Mutations in an antibody Fv against the cold shock-like protein CspA

The target is CspA from Legionellaceae, one of a family of small proteins that bind single-stranded nucleic acids. The site is an aromatic-rich face of its beta sheet, along with the neighbouring loops and their charged side chains. All structures and effects described here come from computational prediction and assessment of the interface, with nothing measured.

Target sequence: MQTGTVIRFNKIKGYGFISENSTGKEIFVHFSNVQSEGYKELKEGQRVNYVLKQGERGEFATQVSIIL

Starting Fv: VH: QVQLQESGPGLVKPSETLSLTCTVSGGSISNRYVDWGWIRQPPGKGLEWIGSILGIGMIVYNPSLKSRVTISVDTSKNQFSLKMNSMTAADTAVYYCARDEEYIIRKGGGKSYQYDNYWGQGTLVTVSS VL: QSALTQPPSVSGAPGQRVAISCTGSSANISDDNPPHWYQQLPRTAPKLLIYGGSKRASGVPDRFSGSQSGTSASLVITGLQPEDEADYFCQSIDSITRVEVFGTGTKVTVL

Predicted structure:
């Protein structure tokens, strides 16, 4: 479980990037990996928990939840 | 400077599989901020989105075509491809590949967003016996 | 299947103003989901004119402008010139399904 801050999210296309708190690395996030009830989107500046996974083209976030 | 070029057969027989390739020059297909898409346009008609590759390599499809469409990427050749099964006369169209990029421009501590979009020249695919 | 609705054609004399509407559902067009606009010259690929409802793409003259209100958007061409004779399409992404949708297209004729 890792923490980060959303640095951008295109709410229409449903994807964006998280800045990992410990490293500053940009981590891809797709809306299908966002754990929320209702419309799945993120906003710039939101703090999130996530599980990092390695994909063929780089790291991406899974099990993304907003820290309230 | 980024250029896209479609290639493939111009004629496909009914029930056969269309196979098209988009070759990208002047930029990497593995750019995680860039989406790559396939769009088609029947002669004299409007545009229909087929599917896209998102920057991380995730592929999304138009639900109306998903059952017979496969999009793939060959990073070693800087290309992405379209396969469409079970072609019919209704699939006769100009097929385009396209590139979408959203930029963040940072000036004086502020941010702004810019959007660029590029298309290939298109290739006519005719479905006929 | 769902498309953005545009008039099939509009016309104007050189120097005049024409407007092209683009109408969709609230999922297709809203204040938070404004459309893009493309120009397609005969036998060429579409070219981006307006993005995000009102921003001009690089190299696009300021006689092209876009606006949006509710579920409707408009592309306006002022000072109409002969080279503006083309097809014009709006495009958005359905905010529920995330399917890309194009408008039905509008032929602009310069008289």
């Amino acid at each position: 479980m890792q923490t980060g801050t959303v640095i951008r999210f295109n709410k229409i296309k449903g994807y964006g990037f998280i800045s990992e708190n410990s490293t500053g690395k940009e981590i891809f996030v797709h809306f299908s990996n966002v754990q929320s009830e209702g419309y799945k989107e993120l906003k710039e500046g939101q703090r999130v928990n996530y599980v990092l996974k390695q994909g063929e083209r780089g790291e991406f976030a899974t099990q993304v939840s907003i820290i309230l | 400077q980024v250029q896209l070029q479609e290639s493939g057969p111009g004629l496909v027989k009914p029930s056969e599989t269309l196979s098209l390739t988009c070759t990208v020059s002047g930029g990497s297909i593995s750019n995680r901020y860039v989406d790559w898409g396939w769009i088609r346009q029947p002669p004299g008609k409007g545009l229909e989105w087929i599917g896209s590759i998102l920057g991380i390599g995730m592929i999304v499809y138009n639900p109306s075509l998903k059952s017979r469409v496969t999009i793939s990427v060959d990073t070693s050749k800087n290309q992405f491809s379209l396969k469409m099964n079970s072609m019919t006369a209704a699939d006769t169209a100009v097929y385009y590949c396209a590139r979408d990029e959203e930029y963040i421009i940072r000036k004086g501590g502020g941010k702004s967003y810019q959007y660029d979009n590029y298309w290939g020249q298109g290739t006519l695919v005719t479905v006929s016996s | 299947q769902s498309a953005l609705t545009q008039p099939p054609s509009v016309s104007g004399a050189p120097g005049q103003r024409v407007a092209i509407s683009c109408t969709g559902s609230s999922a297709n067009i809203s204040d938070d989901n404004p459309p893009h606009w493309y120009q397609q010259l005969p036998r060429t690929a579409p070219k981006l004119l307006i993005y995000g409802g009102s921003k001009r793409a690089s190299g696009v003259p300021d006689r092209f402008s876009g606006s949006q209100s509710g579920t409707s958007a408009s592309l306006v061409i002022t000072g109409l010139q002969p080279e503006d004779e083309a097809d014009y399409f709006c495009q958005s992404i359905d905010s529920i399904t995330r399917v890309e949708v194009f408008g039905t297209g509008t032929k602009v004729t310069v008289l």

Numbering runs sequentially along each chain and follows no antibody scheme. At the start, heavy-chain Tyr33 lies against target Arg8 and Phe17 and hydrogen bonds to Glu26. Heavy-chain Asp35 and Asp100 pair with target Lys13, CDR-H2 covers target Tyr15, Phe28, His30 and Arg57, and the light chain meets target Lys11, Ile12, Phe31 and Tyr39. Each design is compared with the parent sequence, meaning the best one so far.

With heavy-chain Tyr103Leu and light-chain Asn33Ser/Ile93Leu, predicted binding holds steady, and the parent sequence stays. Light-chain Leu93 covers target Ile12 and Lys13 as isoleucine did, while Ser33 only grazes Ile12. Heavy-chain position 103 has little contact either way. Target Lys13 trades its salt bridge with heavy-chain Asp35 for one with light-chain Glu100, which may even things out.

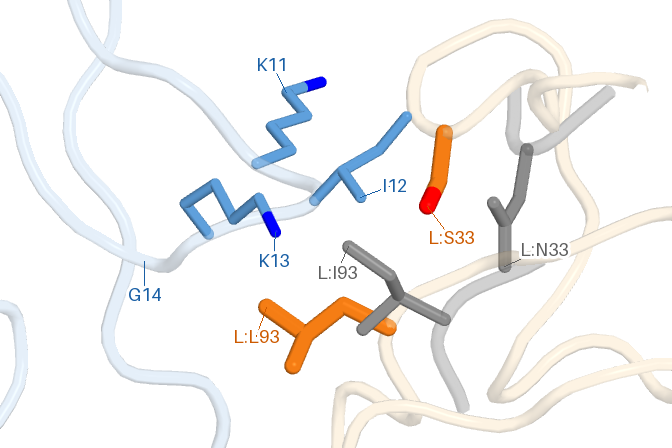
Light-chain Ile93Leu and Asn33Ser near target Lys11, Ile12 and Lys13, with old side chains gray, new ones orange and target residues blue. Here and below, any dashes link polar atoms that lie close in one sampled model; the text counts only contacts that most of the models share.

The heavy-chain Ile56Phe variant gains a great deal of predicted affinity and becomes the parent sequence. In CDR-H2, isoleucine touched target Phe28, Arg57 and Gly58, whereas phenylalanine concentrates on Arg57. Its neighbours join in: heavy-chain Gly57 makes a backbone hydrogen bond to that arginine, Ile59 rests against it, and Met58 reaches target Phe28. An aromatic ring is a good partner for arginine, and it probably helps seat the whole loop.

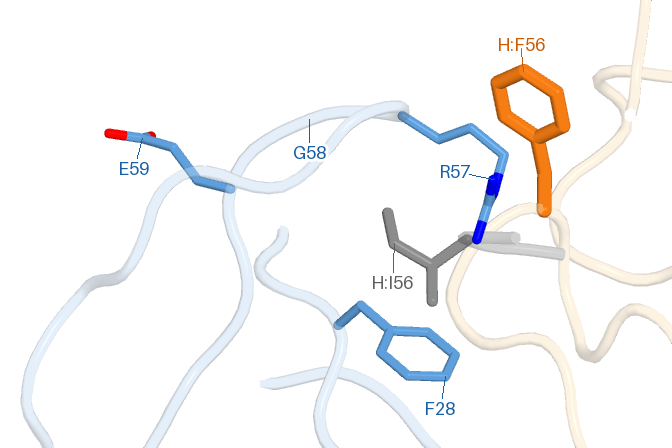
Heavy-chain Ile56Phe with target Phe28, Arg57 and Gly58.

Upon heavy-chain Leu54Ile/Ile59Leu and light-chain Asn33Asp, the complex is predicted to form far less readily. Heavy-chain Ile54 adds target Phe28 and His30 to the existing Tyr15 contact, and light-chain Asp33 stays on target Ile12. However, heavy-chain Leu59 lets go of target Arg57, and the backbone bond from heavy-chain Gly57 disappears. Loosening the hold on that arginine may outweigh the added packing.

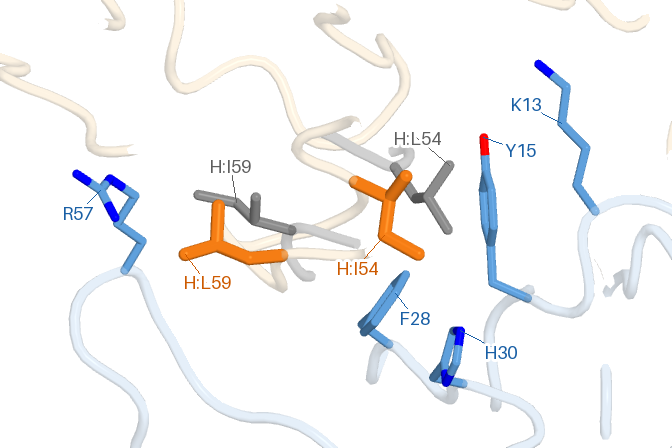
Heavy-chain Leu54Ile/Ile59Leu with target Tyr15, Phe28, His30 and Arg57.

Heavy-chain Gly55Tyr strongly disfavors complex formation in the model. Glycine only brushed target Tyr15, Phe17 and Phe28, and the new ring packs against both phenylalanines. Yet heavy-chain Gly57 and Ile59 lose their contacts with target Arg57. The loop probably needs glycine's small size or backbone freedom here.

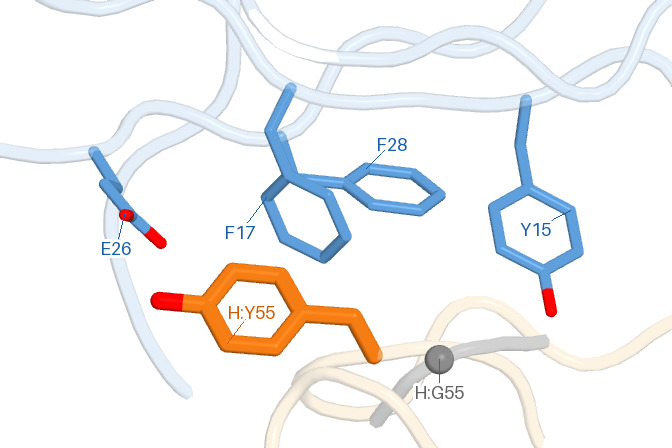
Heavy-chain Gly55Tyr with target Tyr15, Phe17 and Phe28.

With heavy-chain Asn31Asp/Gly57Glu/Ile59Thr, predicted binding improves, giving a new parent sequence. Heavy-chain Glu57 keeps the backbone bond to target Arg57 and adds packing on Phe28, while heavy-chain Phe56 gains its own backbone bond to the arginine. Heavy-chain Thr59 makes less contact than isoleucine, and position 31 stays off the target. Better anchoring of CDR-H2 is a plausible cause, though no single mutation can be credited.

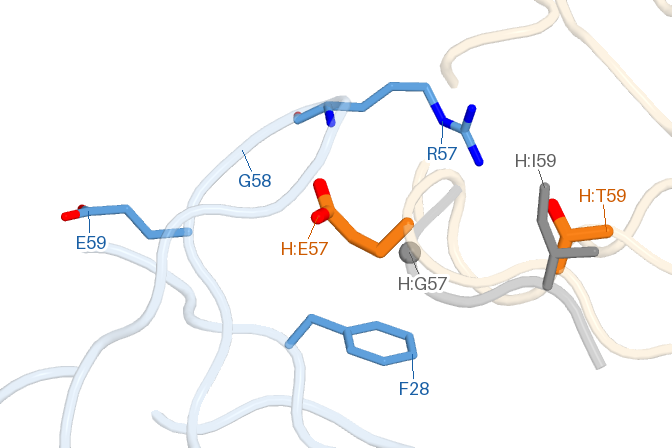
Heavy-chain Gly57Glu/Ile59Thr with target Phe28 and Arg57.

The heavy-chain Tyr33Arg/Phe56Glu/Tyr103Trp variant loses much of its predicted affinity. Heavy-chain Arg33 gives up target Phe17 and Glu26 and puts a positive charge beside Arg8. Heavy-chain Glu56 still contacts target Arg57, but without a ring. In CDR-H3, Trp103 makes broad new contact, including target Arg8, Tyr15 and Phe17, which apparently cannot compensate.

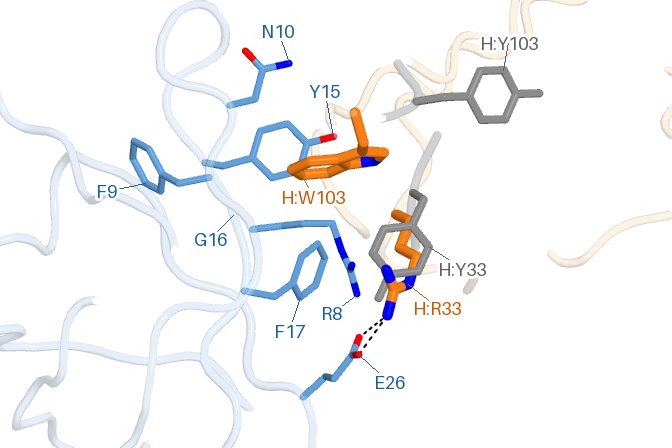
Heavy-chain Tyr103Trp and Tyr33Arg with target Arg8, Tyr15, Phe17 and Glu26.

Upon heavy-chain Gln114Ile, the modelled complex forms about as readily, and the parent sequence is retained. Neither side chain at this CDR-H3 position makes lasting contact with the target.

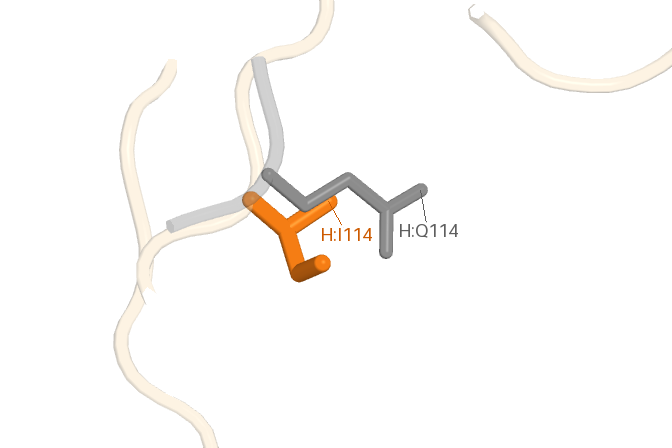
Heavy-chain Gln114Ile, with no target residue near enough to draw.

Heavy-chain Tyr33Leu/Leu54Met with light-chain Ser95Phe likely disfavors complex formation. Heavy-chain Leu33 keeps target Arg8 but loses Phe17 and the Glu26 hydrogen bond, suggesting that hydrophobic bulk alone cannot replace tyrosine. Heavy-chain Met54 sits on target Tyr15 as before. Light-chain Phe95 gains contact with target Ile12 and Tyr39 without rescuing the design.

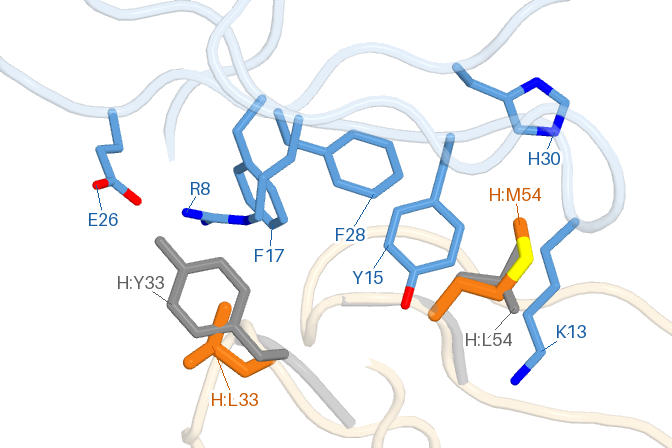
Heavy-chain Leu54Met and Tyr33Leu with target Arg8, Tyr15, Phe17 and Glu26.

With heavy-chain Tyr33Met/Arg106Asn and light-chain Arg98Glu, predicted binding deteriorates sharply. Heavy-chain Met33 likewise keeps only target Arg8, and Asn106 drops the salt bridge that arginine made to target Glu44. Light-chain Glu98 stays on target Phe31 but loses both packing and a hydrogen bond with Tyr39. Any of these losses could contribute.

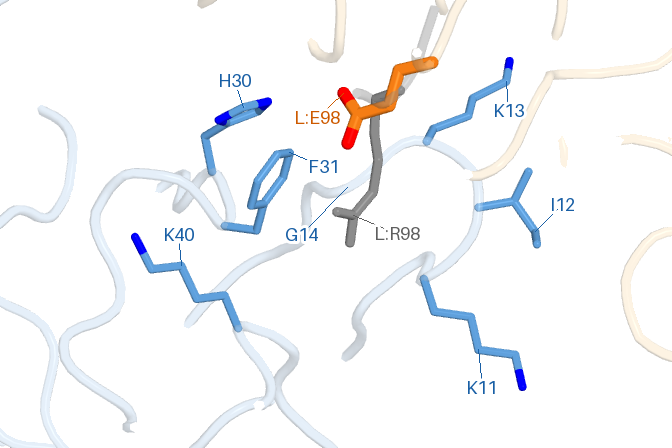
Light-chain Arg98Glu with target Ile12, Phe31 and Lys40.

The variant with heavy-chain Leu54Tyr/Ile104Gln and light-chain Asn33Ile is predicted to lose a lot of affinity. Heavy-chain Tyr54 extends from target Tyr15 to Lys13 and Phe28, while light-chain Ile33 shifts from target Ile12 to Tyr39. Heavy-chain Gln104 gives up isoleucine's packing on target Arg8, and the salt bridge from heavy-chain Arg106 to target Glu44 goes too. These CDR-H3 losses may matter, but the contacts don't single out a cause.

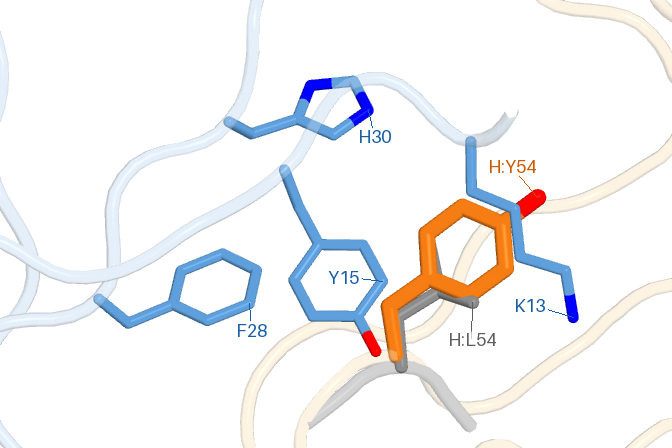
Heavy-chain Leu54Tyr with target Lys13, Tyr15 and Phe28.

Upon heavy-chain Ile53Glu, the complex is expected to form far less readily. Isoleucine hardly met target Arg57, and glutamate forms a salt bridge with it. But heavy-chain Phe56 and Glu57 both lose their backbone bonds to that arginine. The new charge probably draws it out of a better arrangement, or disturbs the loop that holds it.

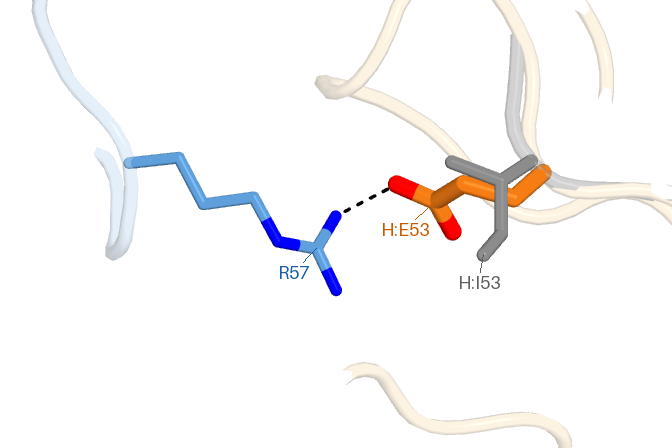
Heavy-chain Ile53Glu with target Arg57.

Heavy-chain Tyr33Arg/Asp35Asn/Asp100Asn is predicted to disfavor complex formation heavily. Heavy-chain Asn35 preserves the contacts with target Tyr15, but neutralizing both aspartates removes their salt bridges to target Lys13. Heavy-chain Arg33 also loses tyrosine's contacts, so the cost cannot be assigned to the aspartates alone.

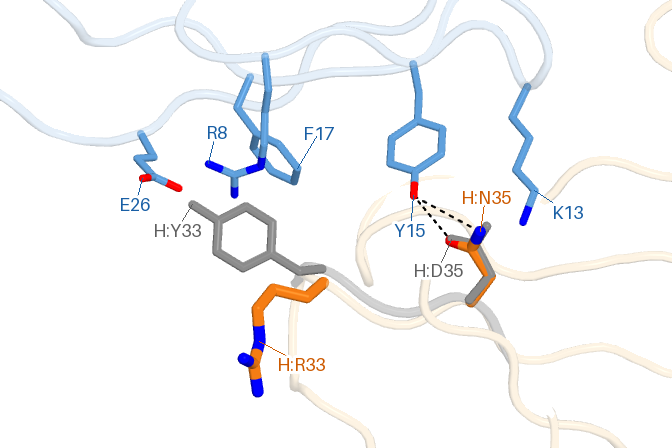
Heavy-chain Asp35Asn and Tyr33Arg with target Arg8, Lys13 and Tyr15.

With heavy-chain Thr59Gln and light-chain Ile93Leu/Arg98Tyr, predicted binding deteriorates. Light-chain Tyr98 leaves target Tyr39 for His30, Ser32 and Lys40 while keeping Phe31, and Leu93 exchanges target Ile12 for Phe31. Heavy-chain Gln59 hydrogen bonds to target Arg57, but the backbone bond from heavy-chain Glu57 is lost. Salt bridges to target Lys11 and Glu44 also break, suggesting a less favorable fit overall.

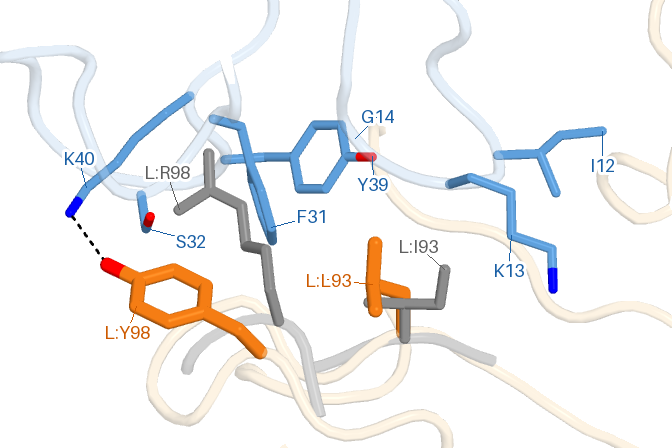
Light-chain Arg98Tyr and Ile93Leu with target Ile12, Phe31, Tyr39 and Lys40, the old binder overlaid on the new pose.

The heavy-chain Tyr115Phe variant keeps roughly the same predicted affinity and is not carried forward. Neither ring has steady target contact, so the hydroxyl seems dispensable for binding.

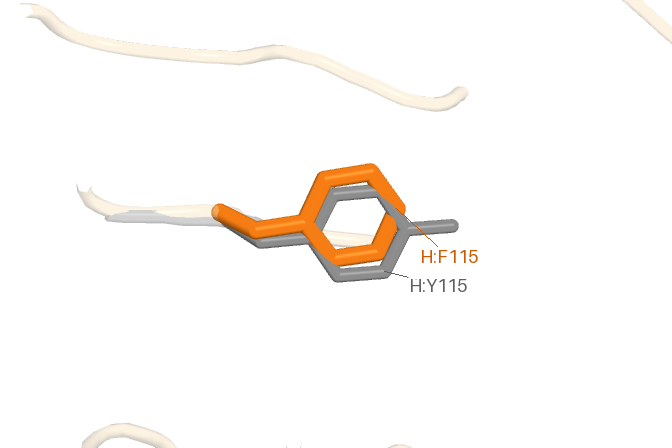
Heavy-chain Tyr115Phe, with no target residue in drawing range.

Upon heavy-chain Arg32Ser/Phe56Tyr and light-chain Ile93Thr, the modelled complex forms less readily. Heavy-chain Ser32 still touches target Phe17, and Tyr56 holds target Arg57 much as phenylalanine did. Light-chain Thr93 keeps target Ile12 but loses Lys13, and heavy-chain Glu57 loses its backbone bond to target Arg57. These modest changes only partly explain the decline.

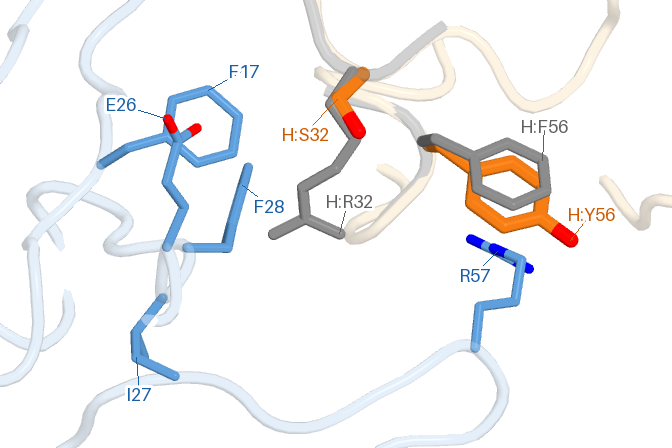
Heavy-chain Arg32Ser/Phe56Tyr with target Phe17, Glu26 and Arg57.

Heavy-chain Tyr33His/Gly55Arg/Val60Leu likely disfavors complex formation by a wide margin. Heavy-chain His33 merely skims target Arg8, losing Phe17 and Glu26, and position 60 stays off the target. Heavy-chain Arg55 packs and hydrogen bonds with target Tyr15, but both backbone bonds to target Arg57 vanish. As with Gly55Tyr, filling this position seems to unseat CDR-H2.

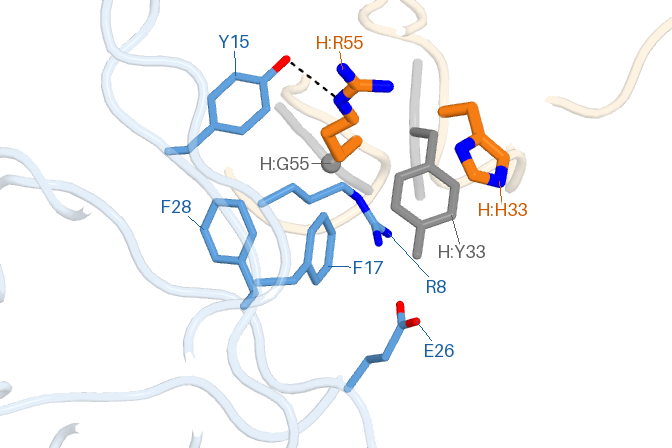
Heavy-chain Tyr33His/Gly55Arg with target Arg8, Tyr15, Phe17 and Glu26.

With heavy-chain Gln114Ile/Asp116Ile and light-chain Ile93Thr, predicted binding improves, and this becomes the parent sequence. Heavy-chain Ile114 now packs on target Asn10, Lys13 and Tyr15, and Ser112 hydrogen bonds to Asn10, although CDR-H3 gives up its salt bridges to target Glu44. Light-chain Thr93 retains target Ile12 and Lys13. Since Gln114Ile alone made no difference, the gain seems to need its companions. Heavy-chain Ile116 makes no steady contact but may help reshape the loop.

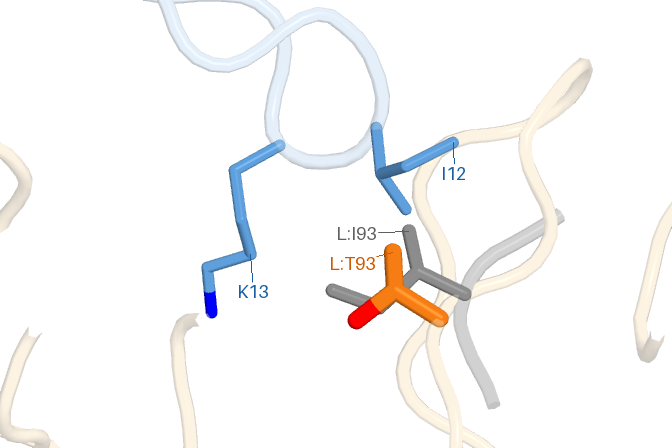
Light-chain Ile93Thr with target Ile12 and Lys13.

That design is the best overall, with a confidently modelled interface and far better predicted binding than the start. It carries heavy-chain Asn31Asp/Ile56Phe/Gly57Glu/Ile59Thr/Gln114Ile/Asp116Ile and light-chain Ile93Thr.

Final Fv: VH: QVQLQESGPGLVKPSETLSLTCTVSGGSISDRYVDWGWIRQPPGKGLEWIGSILGFEMTVYNPSLKSRVTISVDTSKNQFSLKMNSMTAADTAVYYCARDEEYIIRKGGGKSYIYINYWGQGTLVTVSS VL: QSALTQPPSVSGAPGQRVAISCTGSSANISDDNPPHWYQQLPRTAPKLLIYGGSKRASGVPDRFSGSQSGTSASLVITGLQPEDEADYFCQSTDSITRVEVFGTGTKVTVL

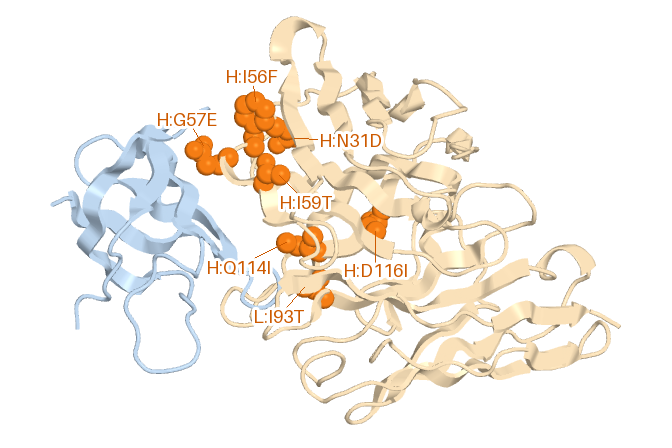
The final complex, with the target pale blue, the binder pale orange and side chains that differ from the start as orange spheres.

The predictions favor, most clearly, a CDR-H2 that holds target Arg57, using phenylalanine at heavy-chain 56 and backbone hydrogen bonds from 56 and 57. Single mutations support keeping heavy-chain Gly55 and avoiding glutamate at 53. Heavy-chain Leu54, Glu57 and Met58 supply the packing around target Phe28.

The remaining preferences rest on combined mutations and are less certain. Heavy-chain 33 appears to need tyrosine, with its ring on target Arg8 and Phe17 and its hydrogen bond to Glu26. The models also favor acidic heavy-chain 35 and 100 around target Lys13, light-chain Arg98 against target Phe31 and Tyr39, and heavy-chain Ile114 beside target Asn10 and Tyr15 when its companion mutations are present. They argue against a positive charge beside target Arg8, and against extra packing or salt bridges that cost the backbone bonds to target Arg57.